Biochemist: A phenylalanine sits amid the nonpolar side chains of this helical site on our target, an ATPase from Leifsonia.

The target sequence is: MPKDDRTRGELEDAHRDENLAARRRIDHAEEAVAHYRSRMTSMQESFYEFAARNDAANDPEFRTALQNVTDEIDRNVREASAAIARLEEEHQAALARQARELDDHADAQREKRQATD

The starting minibinder, 94 residues long, is: MEEVEKEMEEKFKEVLKELEELIKEVSEDDDDDDDEFLKLLKKLKKSKNYSPILFEFLEFFAELLKEMIELGVSKEIIREVVKEGKNEMKKQIN

This is the structural model for those sequences.
């Protein structure tokens, strides 16, 4: 059995700090994706309005260029959303590991007390 | 915190370099709007005033310029887009 000199409270505090950090990371990433999408939409609208003012809206190569940028933005959002889903999966796995660590710590403490009695 | 700021600074410098190269590729020697935009990019490099909002604008604009060049958009339209991008960058700095 591995030795663990931490008290149960110290172990639980470490788990709580780990979980808070994971939640902050996920929340920050979700906010960043939302801000990215909002800002990209605003910029597309600005350049589309420009194109309408300057007859560039009738240029097929310009329309294709703007559409390609739109497709890249959509791809970036999908990739970022997948990364957030993986962060959530990692957090769930960490919760399962933490539960096992608490069980192992309880077993180690019980064994230590029995050995000294 | 410090590590995130260094990553953002490196990404910001990369986008500024890409934009500088793209604008030089489409510029003509006597175009004042191109020169002003390049001057603004150089000021941003020195200022270390890195903004996620400004970074997002610069990424969008660099990708649009790249697509227009690859697709053969006329230089007249590209120059008007660069002029509008300069004006928009000034708004983001403000």
């Amino acid at each position: 059995m591995p030795k663990d000199d931490r008290t149960r409270g110290e172990l639980e505090d470490a788990h709580r700090d780990e979980n808070l950090a994971a939640r902050r990371r996920i929340d920050h990433a979700e906010e960043a994706v939302a801000h990215y999408r909002s800002r990209m939409t605003s910029m597309q609208e600005s350049f589309y309005e420009f194109a309408a003012r300057n007859d560039a809206a009738n240029d097929p190569e310009f329309r294709t260029a703007l559409q390609n940028v739109t497709d890249e933005i959509d791809r970036n959002v999908r990739e970022a959303s997948a990364a957030i889903a993986r962060l959530e999966e990692e957090h769930q796995a960490a919760l399962a590991r933490q539960a096992r660590e608490l069980d192992d710590h309880a077993d180690a403490q019980r064994e230590k007390r029995q050995a000294t009695d | 915190m410090e590590e995130v700021e260094k990553e953002m600074e490196e990404k910001f410098k990369e986008v500024l370099k890409e934009l500088e190269e793209l604008i030089k590729e489409v510029s003509e020697d006597d175009d004042d709007d191109d020169d002003e935009f390049l001057k603004l990019l150089k000021k941003l490099k020195k200022s270390k005033n890195y903004s996620p909002i400004l970074f997002e604008f610069l990424e969008f604009f660099a990708e649009l310029l790249k697509e227009m060049i690859e697709l053969g958009v006329s230089k007249e339209i590209i120059r008007e887009v660069v002029k509008e991008g300069k004006n928009e960058m000034k708004k983001q700095i403000n």

How do they meet?

Structural biologist: That residue, target F47, lies against binder F57, F60, F61 and L64 on helix 3, and V81 and E84 on helix 4. All structures and effects here come from computation, not from experiment.

Biochemist: Call the best binder so far the parent sequence. Would the change I53L strengthen its grip?

Structural biologist: No, the predicted grip weakens. Binder I53, on helix 3, only grazes target R39, yet the leucine variant has no reliable placement. So slight a contact doesn't explain the loss.

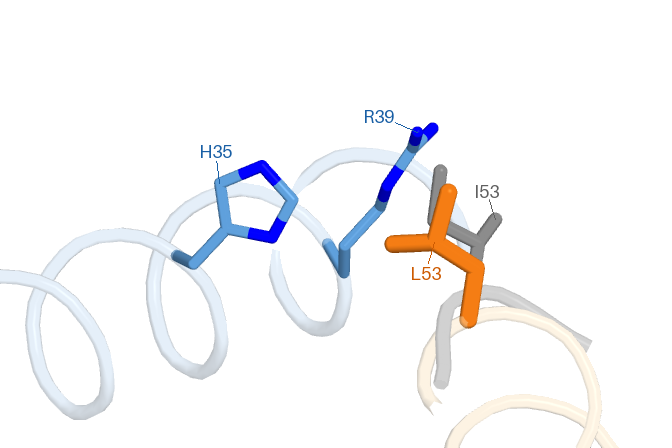
Binder I53L near target H35 and R39, with the old side chain gray, the new one orange and target residues blue. The close-ups each come from a single predicted structure, whose polar contacts are dashed; some don't hold up in repeat predictions, and the text doesn't count them.

Biochemist: Would V81F be a gain or a loss?

Structural biologist: Neither, as modelled, so valine stays. Both side chains rest against target F47 and F50. Binder I77 picks up target F50 and binder E80 reaches target N54, but binder F61 loses target F47, perhaps an even trade.

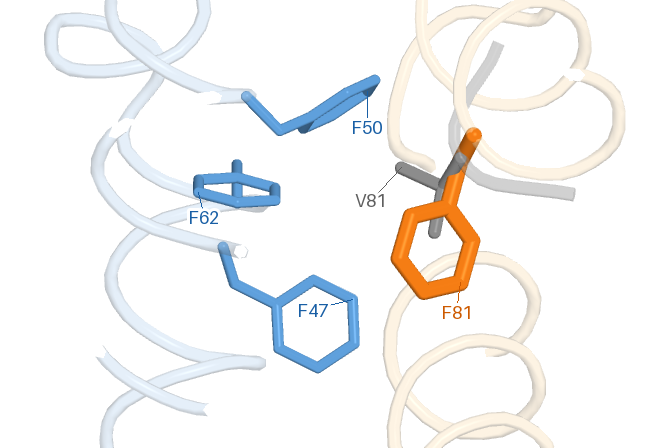
Binder V81F beside target F47, F50 and F62.

Biochemist: True or false: E56K+E67Q would boost affinity.

Structural biologist: False; predicted affinity goes down. On helix 3, binder E56 lies against target R39 and M40, while binder E67 touches target A65 and hydrogen-bonds to target N68. The variant's position is uncertain. Lysine might repel the arginine, but this step doesn't separate the changes.

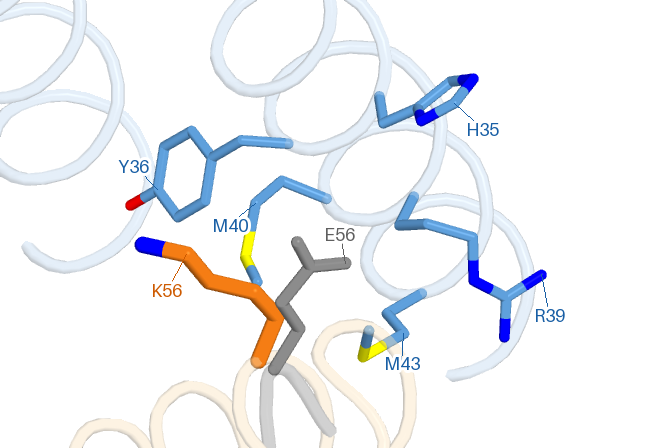
Binder E56K, laid onto the parent's pose, near target Y36, R39 and M40.

Biochemist: True or false: relative to the parent sequence, L64Y would favor binding.

Structural biologist: False; it is predicted to disfavor binding strongly. Binder L64, on helix 3, nestles among target F47, A65, L66 and V69. No convincing complex emerges with tyrosine, whose larger ring and hydroxyl probably fit that nonpolar hollow poorly.

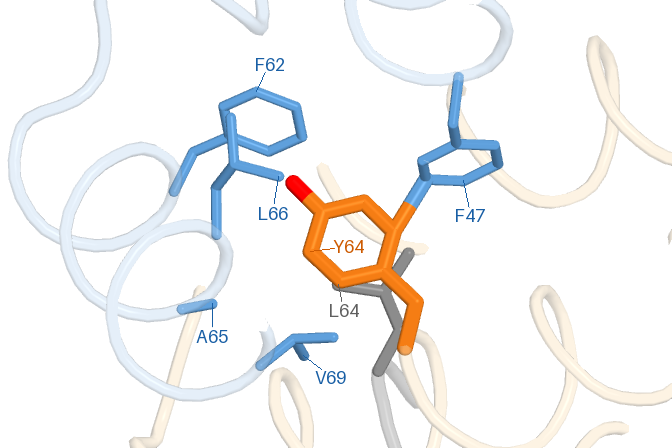
Binder L64Y among target F47, A65, L66 and V69.

Biochemist: Would ordering I77L+E80K give me a better binder?

Structural biologist: Yes, a better one by prediction, and it becomes the parent sequence. On helix 4, binder L77 keeps isoleucine's contacts with target A56 and D59 and adds target F50 and F62. Binder K80 leans on target F50, as the glutamate does. Elsewhere, binder I53 replaces binder E56 in packing against target R39, and binder E63 meets target E72. Leucine's branching may reach the rings better, though neither change is isolated.

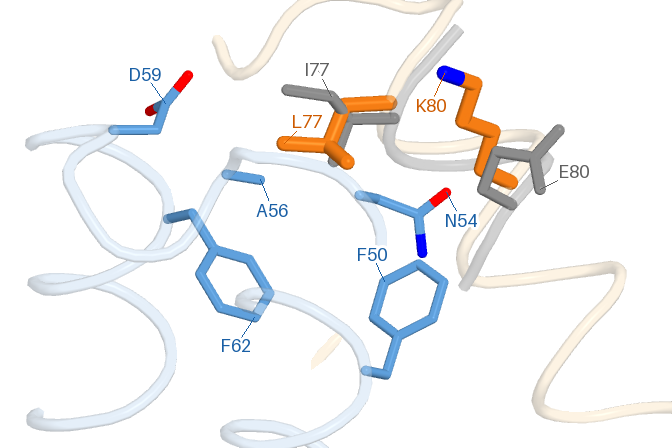
Binder I77L+E80K beside target F50, A56, D59 and F62.

Biochemist: Does L64M+L71F sacrifice binding strength?

Structural biologist: Yes, a great deal of predicted strength. Binder L64 fills its hollow, and binder L71, further along helix 3, touches target T64 and A65. The variant can't be placed reliably. Flexible methionine or bulky phenylalanine could be responsible.

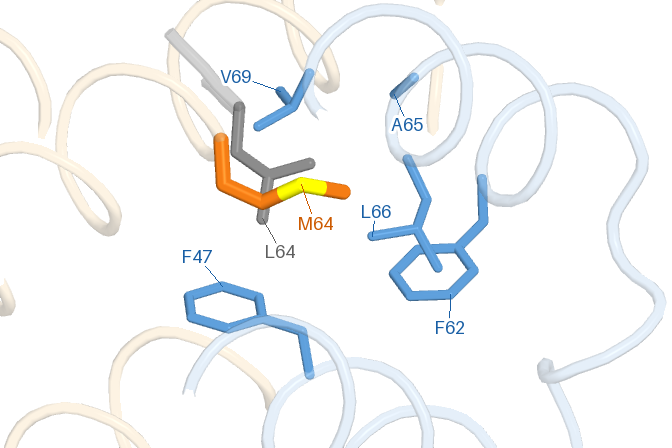
Binder L64M among target F47, A65, L66 and V69.

Biochemist: Would L71R+E84L strengthen the grip?

Structural biologist: No, the modelled grip is far weaker, with no dependable arrangement. Binder E84 lies against target F50 and forms a salt bridge with target R53, which leucine cannot do. Arginine also brings a long, charged side chain beside target T64 and A65. Either might hurt.

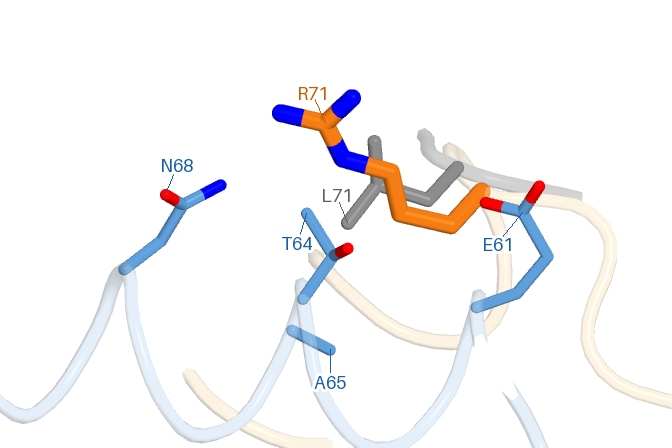
Binder L71R near target E61, T64 and A65.

Biochemist: Is F57Y+F60L+L71Y+E84N a gain or a loss?

Structural biologist: A large computed loss, leaving the new contacts unknown. In the parent, binder F57 touches target M43, and binder F60 spans target M40, M43, Q44, F47, V69 and I73. Losing that broad ring is a plausible cause, but this step also adds tyrosines and removes the charge paired with target R53.

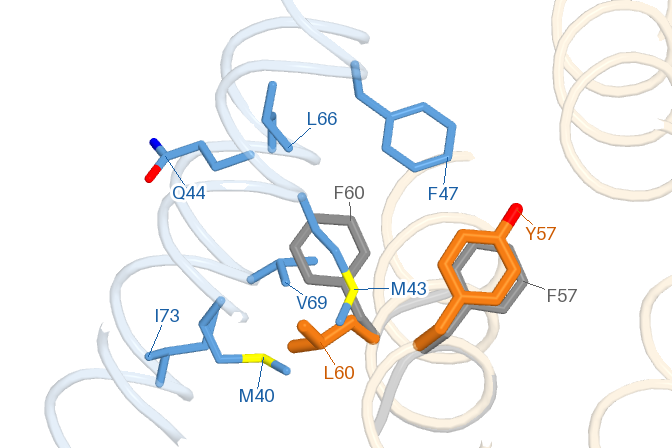
Binder F57Y+F60L, laid onto the parent's pose, near target M40, M43, F47 and V69.

Biochemist: True or false: V81A would boost affinity.

Structural biologist: True, predicted affinity goes up, and alanine is carried forward. Binder A81 keeps valine's contact with target F50 but gives up target F47, while binder V73, in a loop, regains contact with target F62. The smaller side chain may let its neighbors settle, although phenylalanine is tolerated here too, so size isn't the whole story.

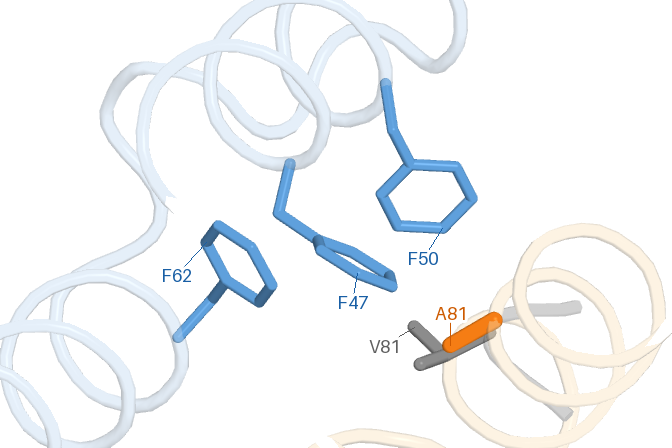
Binder V81A beside target F47, F50 and F62.

Biochemist: True or false: against this parent sequence, E67Q+K91G would favor binding.

Structural biologist: False; modelled binding is about the same, so the parent stands. Binder Q67 still touches target A65 and hydrogen-bonds to target N68, as an amide can. Binder position 91 makes no lasting contact either way.

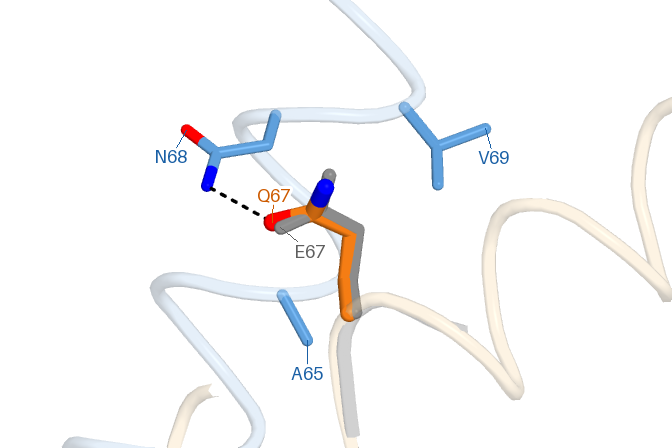
Binder E67Q beside target A65, N68 and V69.

Biochemist: Would ordering E56D+E63S+L71Q+E88I give me a better binder?

Structural biologist: Yes, it is predicted to be better, and all four changes join the parent sequence. Like the glutamate it replaces, binder D56 touches target Y36 and M40 and forms a salt bridge with target R39. On helix 3, binder S63 stays against target V69 and turns a like-charge encounter with target E72 into a hydrogen bond.

Binder Q71 keeps target T64 and A65 and adds target E61. On helix 4, binder I88 trades a hydrogen bond to target S46 for packing against target F47. Binder E67 also reaches target V69. Less repulsion and more nonpolar cover could both help, but the credit can't be divided.

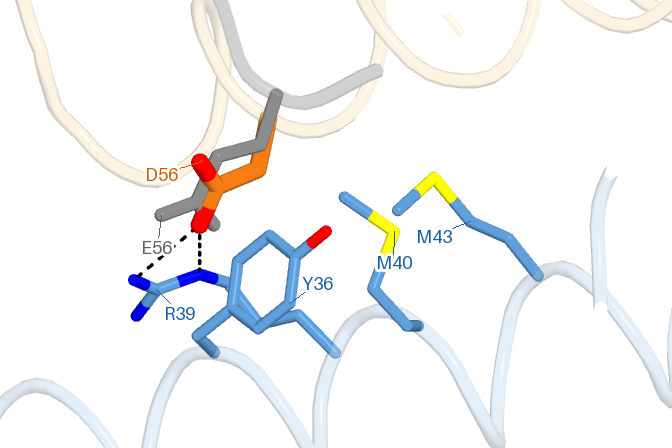
Binder E56D beside target Y36, R39 and M40.

Biochemist: Does F60I+F61I+L77S+I88V sacrifice strength?

Structural biologist: Yes, predicted strength falls sharply, and no trustworthy complex remains. Binder F60, F61 and I88 all meet target F47, while binder L77 covers target F50, A56 and F62. Every replacement is smaller, and serine is polar, so together they probably hollow out the hydrophobic interface.

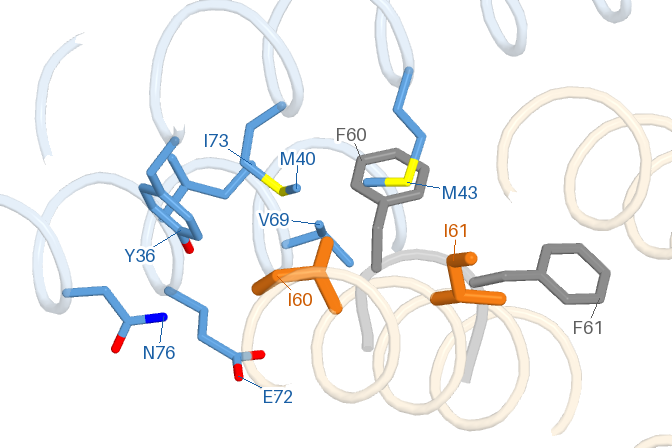
Binder F60I+F61I near target M40, M43, V69 and I73.

Biochemist: Would I53E strengthen the grip?

Structural biologist: No, computed binding stays roughly where it is, and isoleucine remains. Both side chains lie against target R39, and glutamate shows no salt bridge despite its opposite charge.

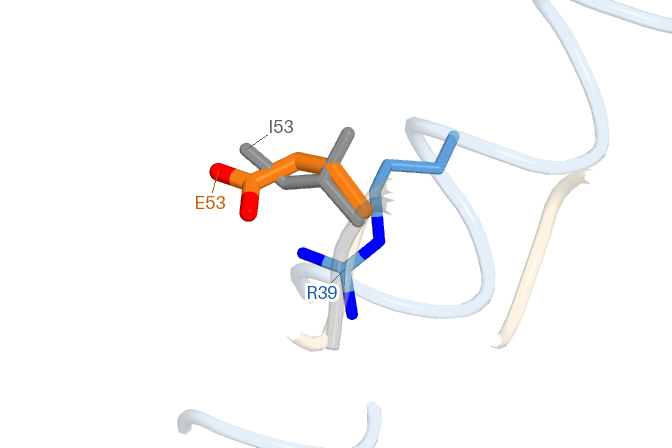
Binder I53E beside target R39.

Biochemist: Would L16A+E28D+N49E+E67Q be a gain or a loss?

Structural biologist: Neither, by prediction, so none is kept. Binder position 16, on helix 1, and loop positions 28 and 49 have no persistent target contact before or after. Binder Q67 preserves the contacts with target A65, N68 and V69.

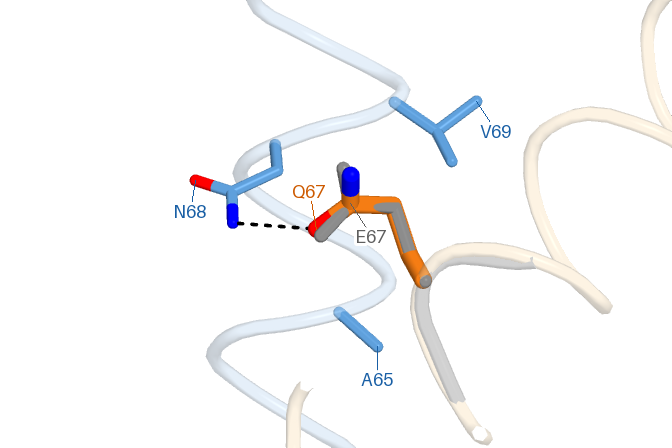
Binder E67Q near target A65, N68 and V69.

Biochemist: True or false: E67Q alone would boost affinity.

Structural biologist: False; expected affinity stays level, and the parent stands. The packing and the hydrogen bond to target N68 survive, so the charge seems dispensable. That points to E56K in the earlier paired loss, albeit in a different parent.

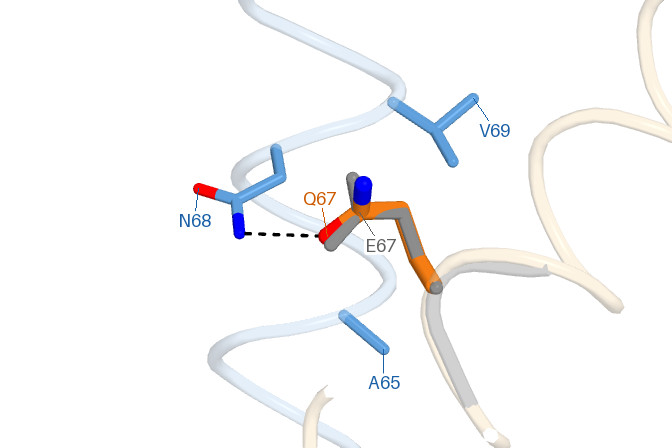
Binder E67Q with target A65, N68 and V69.

Biochemist: True or false: relative to the parent sequence, F61Y+M68L+L77I+A81G would favor binding.

Structural biologist: False; it is predicted to disfavor binding and isn't kept. Binder Y61 still meets target F47, and binder L68 keeps target F62 while adding target A65. But binder I77 loses target F50, which binder G81 only brushes. Uncovering that ring may be the cost, and glycine could also loosen helix 4.

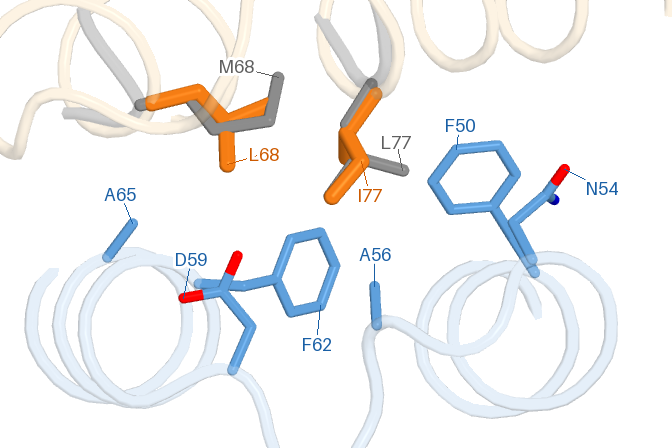
Binder M68L+L77I near target F50, A56, F62 and A65.

Biochemist: Which design comes out best overall?

Structural biologist: The one carrying E56D+E63S+L71Q+I77L+E80K+V81A+E88I, predicted to bind far better than the start, with a confidently modelled interface.

Its sequence is: MEEVEKEMEEKFKEVLKELEELIKEVSEDDDDDDDEFLKLLKKLKKSKNYSPILFDFLEFFASLLKEMIEQGVSKELIRKAVKEGKNIMKKQIN

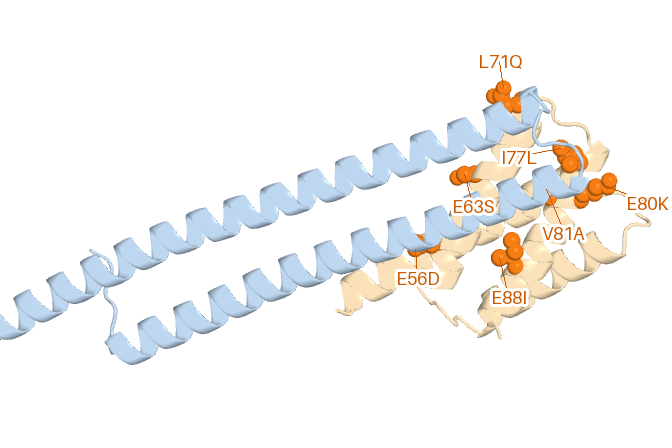
The final complex, with the target pale blue, the binder pale orange and side chains that differ from the start as orange spheres.

Biochemist: So what does this target want from a binder?

Structural biologist: The predictions favor a fitted hydrophobic center, with binder F60 and L64 against target F47 and V69, and binder F61 and I88 also covering that ring. They favor leucine at binder 77 across target F50 and F62, with a small alanine at binder 81.

Around the rim, they favor acids at binder 56 and 84, facing target R39 and R53, and hydrogen-bonding side chains: serine at binder 63 for target E72, and glutamate or glutamine at binder 67 for target N68.

They disfavor tyrosine at binder 64 and leucine at binder 53. Judging only from combined changes, they also disfavor shrinking the binder's central aromatics, uncovering target F50, or placing a positive charge beside target R39.